A binder for this site on a four-helix bundle protein from Ignavibacteria faced a mixed chemical problem. Hydrophobic Ile12 and Leu15 lay on a helical surface among polar and charged residues, including Asn8, Glu16 and Asn19, with Lys94, Lys97, Glu98 and Glu101 on another helical stretch. Covering nonpolar side chains is generally favorable, but polar groups that lose their water need new partners.

The target sequence was: MDKQQLLNRTKIFALEIINFVSLLPNNNVGNIISRQILKSGTSIGANYRAACRAKSKDDFRYKIKIVEEEADETLYWLQLIFESKILTDVLVEKLIKEADELTAIFTSISKTSRNS

The starting binder, a nanobody, was: DVQLVESGGGSVQAGGSLRLSCAASGRTSSLLAMAWFRQAPGKEREFVVAIYIEYGITSYADSVKGRFTISVDNAKDTVYLQMNSLKPEDTAVYYCAASLLASLGPKNMEYWGLGTQVTVSS

Structure prediction before any mutation:
Amino acid sequence: MDKQQLLNRTKIFALEIINFVSLLPNNNVGNIISRQILKSGTSIGANYRAACRAKSKDDFRYKIKIVEEEADETLYWLQLIFESKILTDVLVEKLIKEADELTAIFTSISKTSRNS
Amino acid sequence: DVQLVESGGGSVQAGGSLRLSCAASGRTSSLLAMAWFRQAPGKEREFVVAIYIEYGITSYADSVKGRFTISVDNAKDTVYLQMNSLKPEDTAVYYCAASLLASLGPKNMEYWGLGTQVTVSS
């Protein structure tokens, strides 16, 4: 998977998160989780885009670590939504799988960047 | 529960153009991406292009950038592949594929068409 494909994939994930939060209940729990997951879920692509524009190897490594952390945090929020039964739609399961794959991808990129 | 039917294949001289279509039917509302793959004789199936249907975001293989264009109809159930400046190395069976997932690898494509032959002669 090349850089442009990953930029597109993280943008798609952000768009899917934006659409997804409309399915959460309009109550205290749903509103708080919506804010958290909107922030973390859209930050994955935003920080990866910034990493692709990094001015140095150290800047790149720093930004990729942020991307990895945002992906893992988004995975956590999605798992909470599913396991608490706030929403058990198949869409949540798809998003969990994607967030887990993105976390693994950026963990691998982080490892590679430390070896250069 | 999703069926994909390709059309538009055929024979053309190098430098020519063809337009492929892929019509999706069945439970299409859950599809995230539709893609074209191709397989030349004796080679592995390779990615050509994909579109994320609802968002219009596209990914192209380097070998086809600038020559091929993917688009989708207003109903979001038919994709087109405009192939311009065709080369003999574009000769292959072209397969339409569709996925519920964002990954564009062939292993993640849950639905496949039967393929349409494209032959480019020099």
């Amino acid at each position: 998977m090349d850089k442009q494909q990953l930029l597109n994939r993280t943008k798609i994930f952000a768009l899917e998160i934006i659409n997804f939060v409309s399915l959460l209940p309009n109550n205290n729990v749903g509103n708080i989780i919506s804010r958290q997951i909107l922030k973390s879920g859209t930050s994955i692509g935003a920080n990866y885009r910034a990493a692709c524009r990094a001015k140095s190897k150290d800047d790149f490594r720093y930004k990729i670590k942020i991307v990895e952390e945002e992906a893992d945090e988004t995975l956590y929020w999605l798992q909470l939504i599913f396991e608490s039964k706030i929403l058990t739609d198949v869409l949540v399961e798809k998003l969990i799988k994607e967030a887990d794959e993105l976390t693994a991808i950026f963990t691998s990129i982080s490892k590679t960047s430390r070896n250069s | 529960d999703v069926q994909l039917v390709e059309s538009g294949g055929g024979s053309v001289q190098a430098g020519g153009s063809l337009r492929l279509s892929c019509a999706a039917s069945g439970r299409t509302s859950s599809l995230l991406a539709m893609a074209w793959f191709r397989q030349a004789p004796g080679k592995e199936r390779e990615f050509v292009v994909a579109i994320y249907i609802e968002y219009g975001i596209t990914s192209y293989a380097d070998s086809v950038k600038g020559r091929f264009t993917i688009s989708v109809d207003n109903a979001k159930d038919t994709v087109y592949l405009q192939m311009n400046s065709l080369k003999p190395e574009d000769t292959a069976v072209y397969y339409c594929a569709a996925s519920l997932l964002a990954s564009l690898g062939p292993k993640n494509m849950e639905y496949w068409g039967l393929g349409t032959q494209v032959t480019v002669s020099s």

Residues are numbered sequentially along each chain, without an antibody numbering scheme. All structures and binding effects described here were computed, and none was measured.

The first step changed the binder's tyrosine 52 to phenylalanine in CDR2, where the ring had rested against the target's Ile12. With this mutation introduced, the predicted verdict for binding was impairment. No reliable pose emerged. Phenylalanine lacks only the hydroxyl, so that group may have mattered, although it had no identified partner on the target.

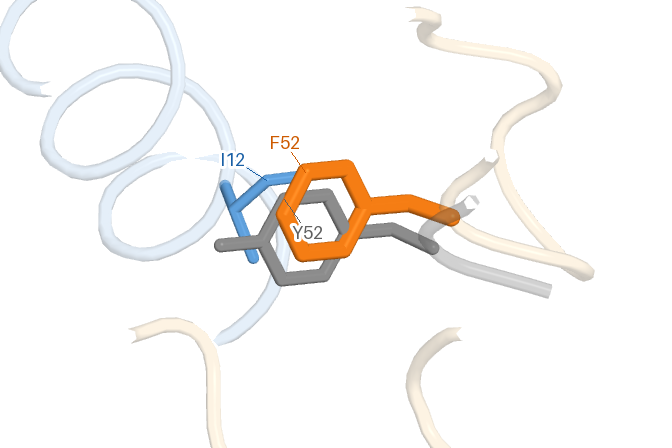
Tyrosine 52 to phenylalanine near Ile12, with the old side chain in gray, the new one in orange and target residues in blue. The close-ups each come from a single predicted structure, whose polar contacts are dashed; the discussion ignores those that don't recur across predictions.

Next, tyrosine 55 was changed to leucine. This CDR2 tyrosine had lain against the target's Ile12, Leu15 and Glu16 and hydrogen-bonded to Glu16 and Asn19. The computed reading was a probable large loss in affinity. The variant could not be placed with confidence. Leucine offers neither a broad ring nor a hydroxyl, which likely suited it poorly to a patch that was both nonpolar and polar.

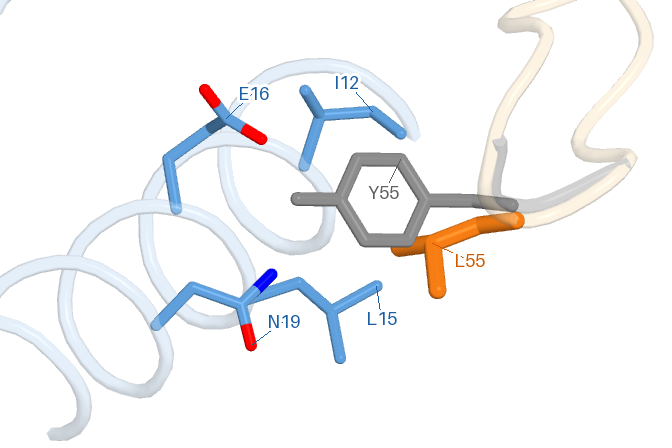
Tyrosine 55 to leucine, overlaid on the earlier pose, with the target's Ile12, Leu15, Glu16 and Asn19.

In CDR3, serine 103, which only grazed the target's Arg9 and Glu101, was changed to tyrosine. The predicted effect on binding, judged against the best design so far, was a reduction. The binding arrangement became uncertain, perhaps because there was too little room for a ring.

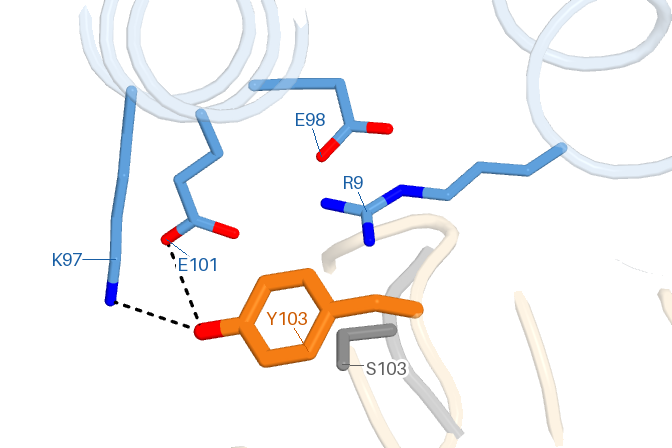
Serine 103 to tyrosine, with the target's Arg9, Lys97, Glu98 and Glu101.

The following step paired leucine 32 to phenylalanine with serine 103 to aspartate. Leu32, in CDR1, had leaned on the target's Ile12, while Ser103 had brushed Arg9 and Glu101. Modelled binding trailed far behind that of the best design so far. No dependable pose was found. Crowding at Ile12 or a negative charge near Glu101 could have been responsible, but the mutations were not tested separately.

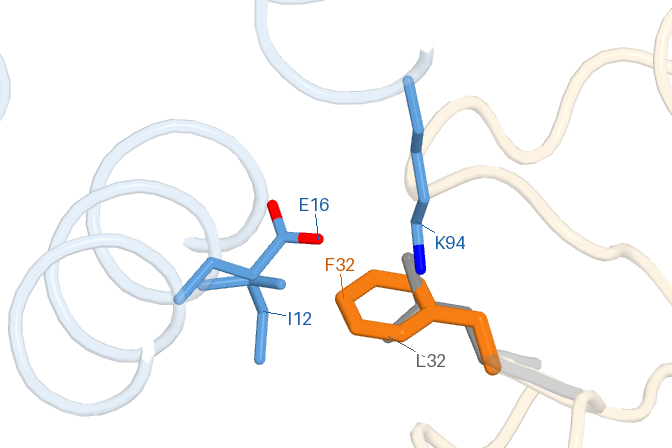
Leucine 32 to phenylalanine, with the target's Ile12, Glu16 and Lys94.

Tyrosine 52, with its ring against the target's Ile12, was then changed to lysine. With lysine in place, the predicted verdict was severe impairment, and the complex had no convincing geometry. A flexible, charged chain was probably a poor cover for isoleucine. Together with the phenylalanine result, this suggested that both ring and hydroxyl were useful.

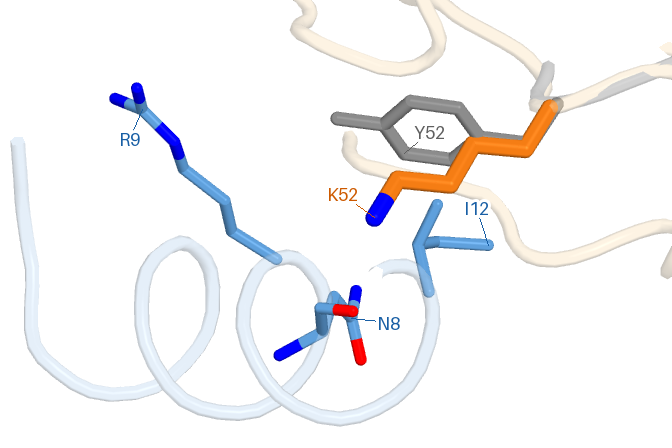
Tyrosine 52 to lysine, overlaid on the earlier pose, with the target's Asn8, Arg9 and Ile12.

Another step changed glycine 105 to glutamate, at a CDR3 position with no lasting target contact. The prediction read as a probable gain in affinity, and the mutation was carried forward. Glu105 also stayed clear of the target, but the binder's Leu101, which had started against Lys97, now met Lys94 as well. Replacing a flexible glycine may have steadied the loop, although that explanation was indirect.

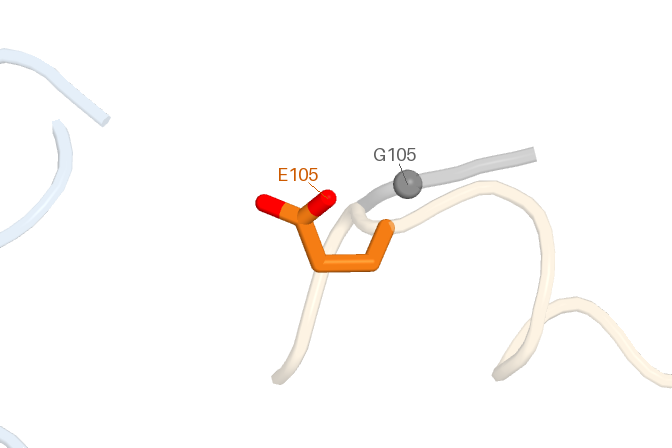
Glycine 105 to glutamate, with no target residue near enough to draw.

On this background, leucine 100 to phenylalanine was combined with alanine 102 to serine, both in CDR3. The Leu100 backbone had hydrogen-bonded to the target's Lys94, and Ala102 had touched Ile12. The computed effect on binding, relative to the best design so far, was a reduction. Phe100 lay against Lys94 without the backbone bond, while Ser102 kept the Ile12 contact and hydrogen-bonded to Glu98. The lost bond or the added polarity beside Ile12 may have outweighed the new contacts.

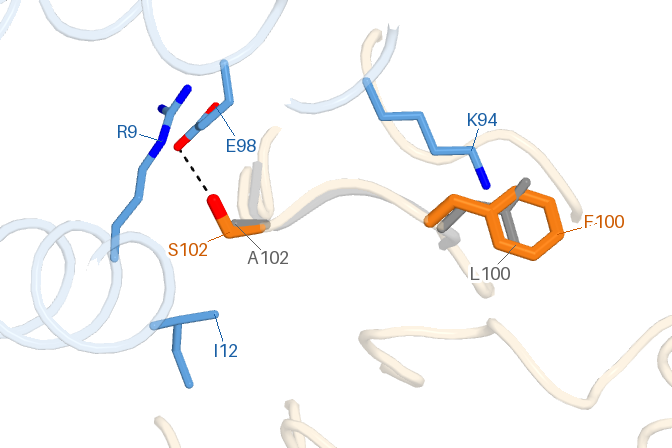
Alanine 102 to serine and leucine 100 to phenylalanine, with the target's Arg9, Ile12, Lys94 and Glu98.

Tyrosine 55 was next changed to arginine. In the best design so far, it covered the target's Ile12 and Leu15 and hydrogen-bonded to Glu16 and Asn19. Predicted binding fell far short of that design's, and no trustworthy pose resulted. Arginine could in principle pair with Glu16, but like leucine it apparently could not replace a flat ring tipped with a hydroxyl.

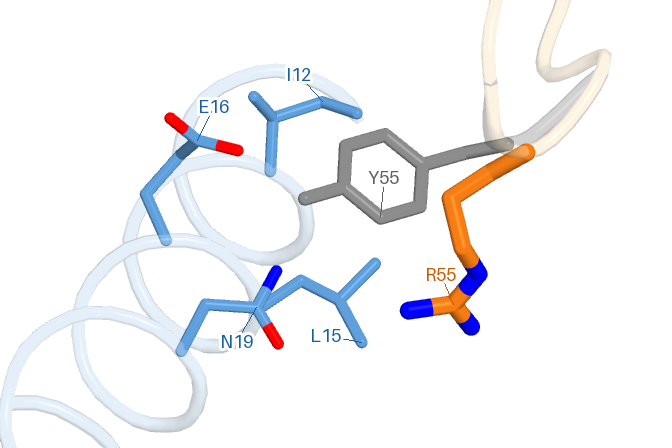
Tyrosine 55 to arginine, overlaid on the earlier pose, with the target's Ile12, Leu15, Glu16 and Asn19.

Serine 103, now in faint contact with the target's Arg9, Glu98 and Glu101, was changed to glutamine. With this mutation, the computed verdict for binding was marked impairment. The nanobody's placement was unresolved. Glutamine is polar and neutral like serine, so size seemed the likelier difficulty, as it had with tyrosine.

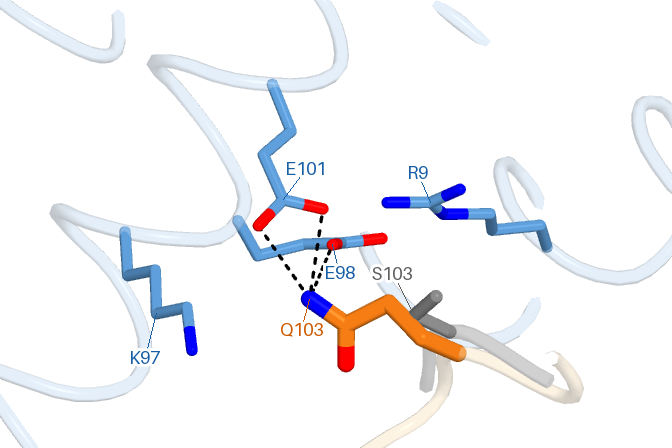
Serine 103 to glutamine, with the target's Arg9, Lys97, Glu98 and Glu101.

Farther along CDR3, asparagine 108 was changed to arginine. The asparagine had only skimmed the target's Lys97 and Glu101. The modelled reading was probably no real difference in affinity, and the mutation was not kept. Arg108 formed a salt bridge with Glu101 but also approached the positive Lys97, so attraction and repulsion may have cancelled.

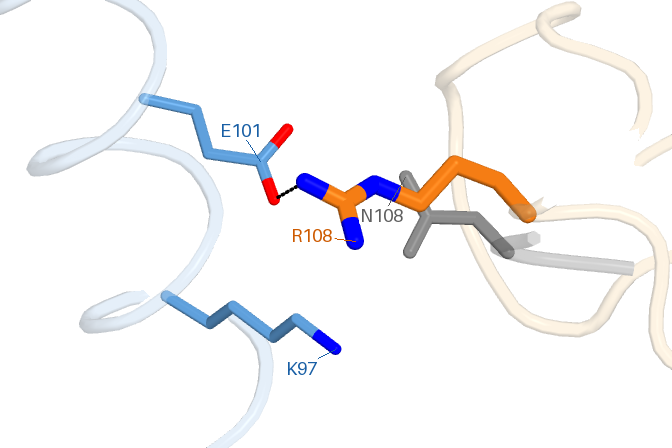
Asparagine 108 to arginine, with the target's Lys97 and Glu101.

The next step joined glutamate 54 to aspartate with leucine 100 to aspartate. Glu54, in CDR2, had no persistent target contact, while Leu100 bonded to the target's Lys94 through its backbone. The predicted effect on binding was neutral, so the best design so far stood. Asp54 remained unengaged. Asp100 lay against Lys94 and formed a salt bridge with it, but the binder's Leu101 lost its hold on Lys94 and Lys97. The new charge pair may simply have offset that lost packing.

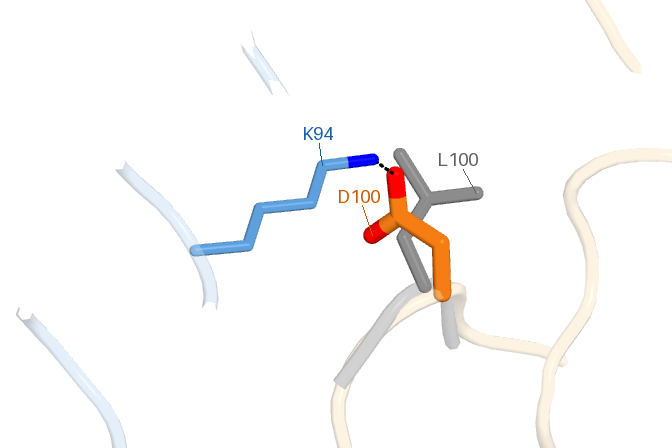
Leucine 100 to aspartate, with the target's Lys94.

Leucine 32, which nestled against the target's Ile12, was then changed to alanine. Computed binding lagged far behind that of the best design so far, with no credible pose. A methyl group probably left a gap beside Ile12. Given the earlier variant containing phenylalanine, leucine's size may have been a close fit, though only alanine was tested alone.

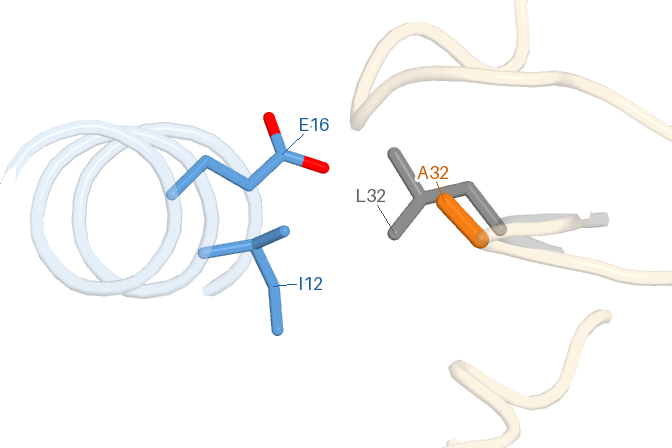
Leucine 32 to alanine, with the target's Ile12 and Glu16.

In CDR2, isoleucine 57 was changed to histidine. It had fitted against the target's Asn8, Lys11 and Ile12. With histidine introduced, the predicted verdict was severe impairment. The model gave no clear docking arrangement. A flat, polar ring likely matched Ile12 and the hydrocarbon stem of Lys11 less well than a branched nonpolar chain did.

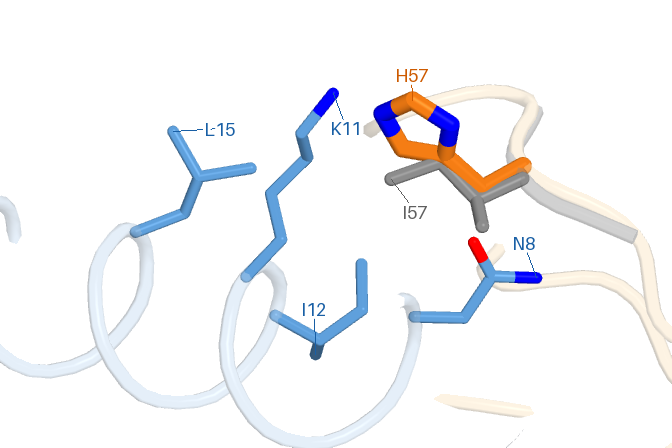
Isoleucine 57 to histidine, with the target's Asn8, Lys11, Ile12 and Leu15.

Leucine 100, whose backbone bonded to the target's Lys94, was next changed to threonine. The computed reading was a probable gain in affinity, and this became the best design so far. Thr100 hydrogen-bonded to Lys94, and Leu101 kept its contacts. A small, neutral polar residue may have engaged the lysine without disturbing the loop. Phenylalanine and aspartate had each come with a second mutation, which limited the comparison.

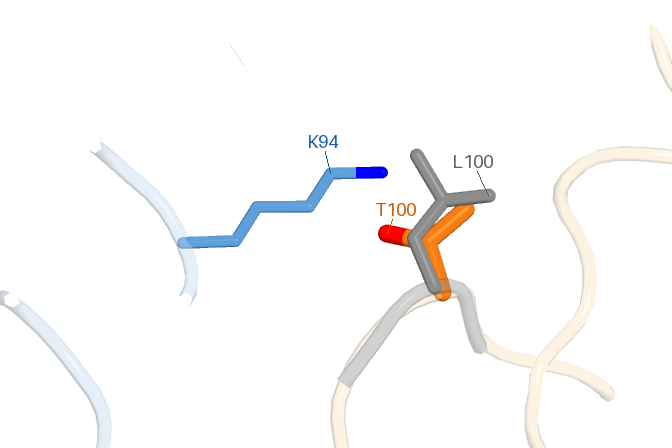
Leucine 100 to threonine, with the target's Lys94.

Serine 103 to tyrosine was then tried on the design carrying Glu105 and Thr100, where the serine just reached the target's Arg9. The predicted effect on binding was a large reduction. Again no pose was well supported. Every replacement tried here had been larger than serine, consistent with a tight space despite the sparse contacts.

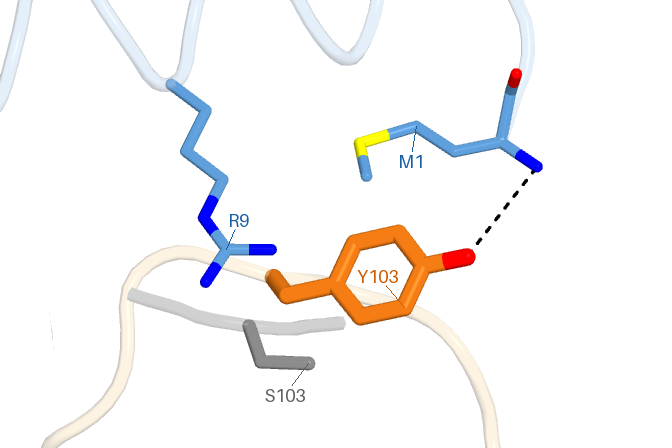
Serine 103 to tyrosine, with the target's Met1 and Arg9.

Another step combined glutamate 54 to lysine with lysine 107 to glycine, in CDR2 and CDR3 respectively. Neither old residue had held a steady target contact. Modelled binding surpassed that of the best design so far, and both mutations were retained. Lys54 formed a salt bridge with the target's Glu16, while Gly107 stayed out of contact. Reversing the charge near Glu16 was a plausible cause, since the earlier aspartate had found no partner, but a contribution from Gly107 could not be excluded.

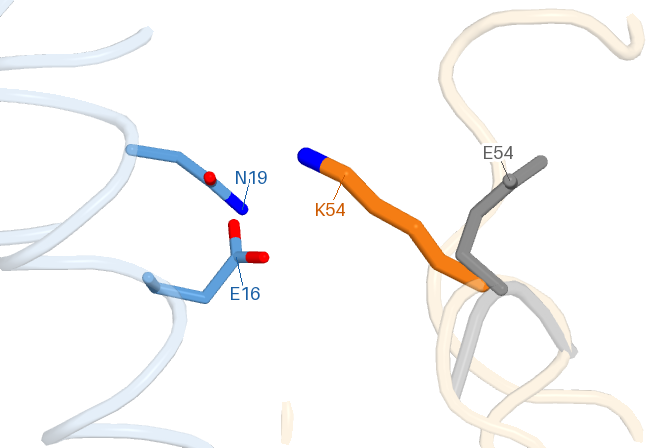
Glutamate 54 to lysine, with the target's Glu16 and Asn19.

Serine 99 to asparagine was then paired with glutamate 110 to aspartate, at CDR3 positions that had no regular contact with the target. With these mutations introduced, the predicted verdict was impairment, and neither was kept. The new residues also made no steady contact. However, the binder's Ala102 regained contact with Ile12, while Thr100 lost the packing it had by then made against Lys94. A shift in the loop was possible, but the contacts did not clearly explain the result.

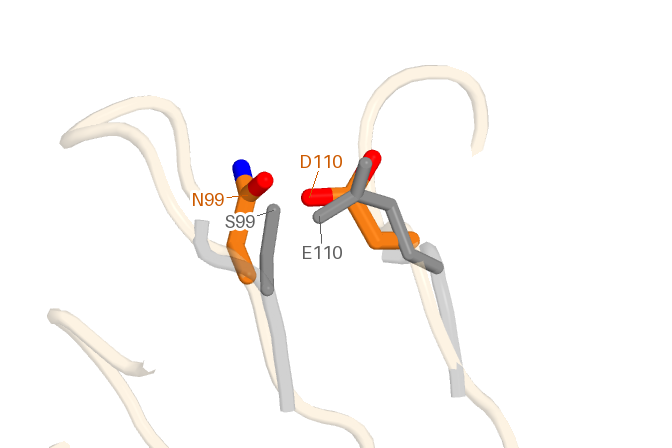
Glutamate 110 to aspartate and serine 99 to asparagine, with no target residue near enough to draw.

The best design overall carried glutamate 54 to lysine, leucine 100 to threonine, glycine 105 to glutamate and lysine 107 to glycine. It was predicted to bind far better than the starting nanobody, with moderate confidence in its interface.

Its sequence was: DVQLVESGGGSVQAGGSLRLSCAASGRTSSLLAMAWFRQAPGKEREFVVAIYIKYGITSYADSVKGRFTISVDNAKDTVYLQMNSLKPEDTAVYYCAASTLASLEPGNMEYWGLGTQVTVSS

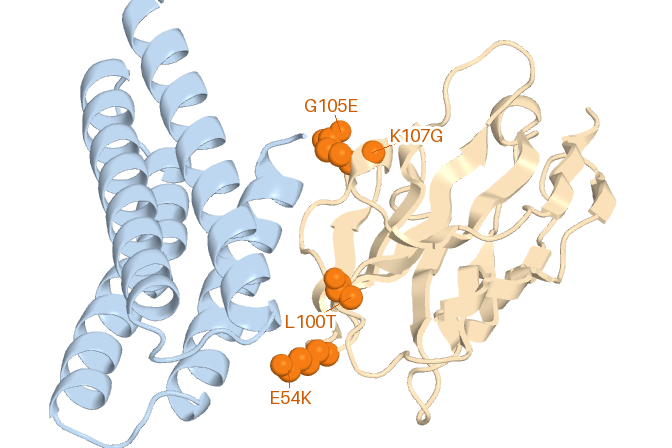
The final complex, with the target in pale blue, the binder in pale orange and side chains that differ from the start as orange spheres.

The predictions favored a closely fitted cover over the target's Ile12, made from the binder's Leu32, Tyr52, Tyr55 and Ile57. That meant branched nonpolar chains at 32 and 57 and tyrosines at 52 and 55, with Tyr55 also covering Leu15 and hydrogen-bonding to Glu16 and Asn19. The backbone of the binder's Thr58, along with Ser59, held the target's Asn8, although neither was varied.

Around this core, the preferred design placed a positive residue at 54 facing the target's Glu16, a small polar residue at 100 for Lys94, and Leu101 across Lys94 and Lys97. Glutamate at 105 seemed to help indirectly. The binder's framework Asp62 remained near the target's like-charged Asp2, an untested possible weakness. The predictions argued against replacing the residues around Ile12 or enlarging Ser103, and showed no benefit from salt bridges that came with a nearby like charge or lost packing.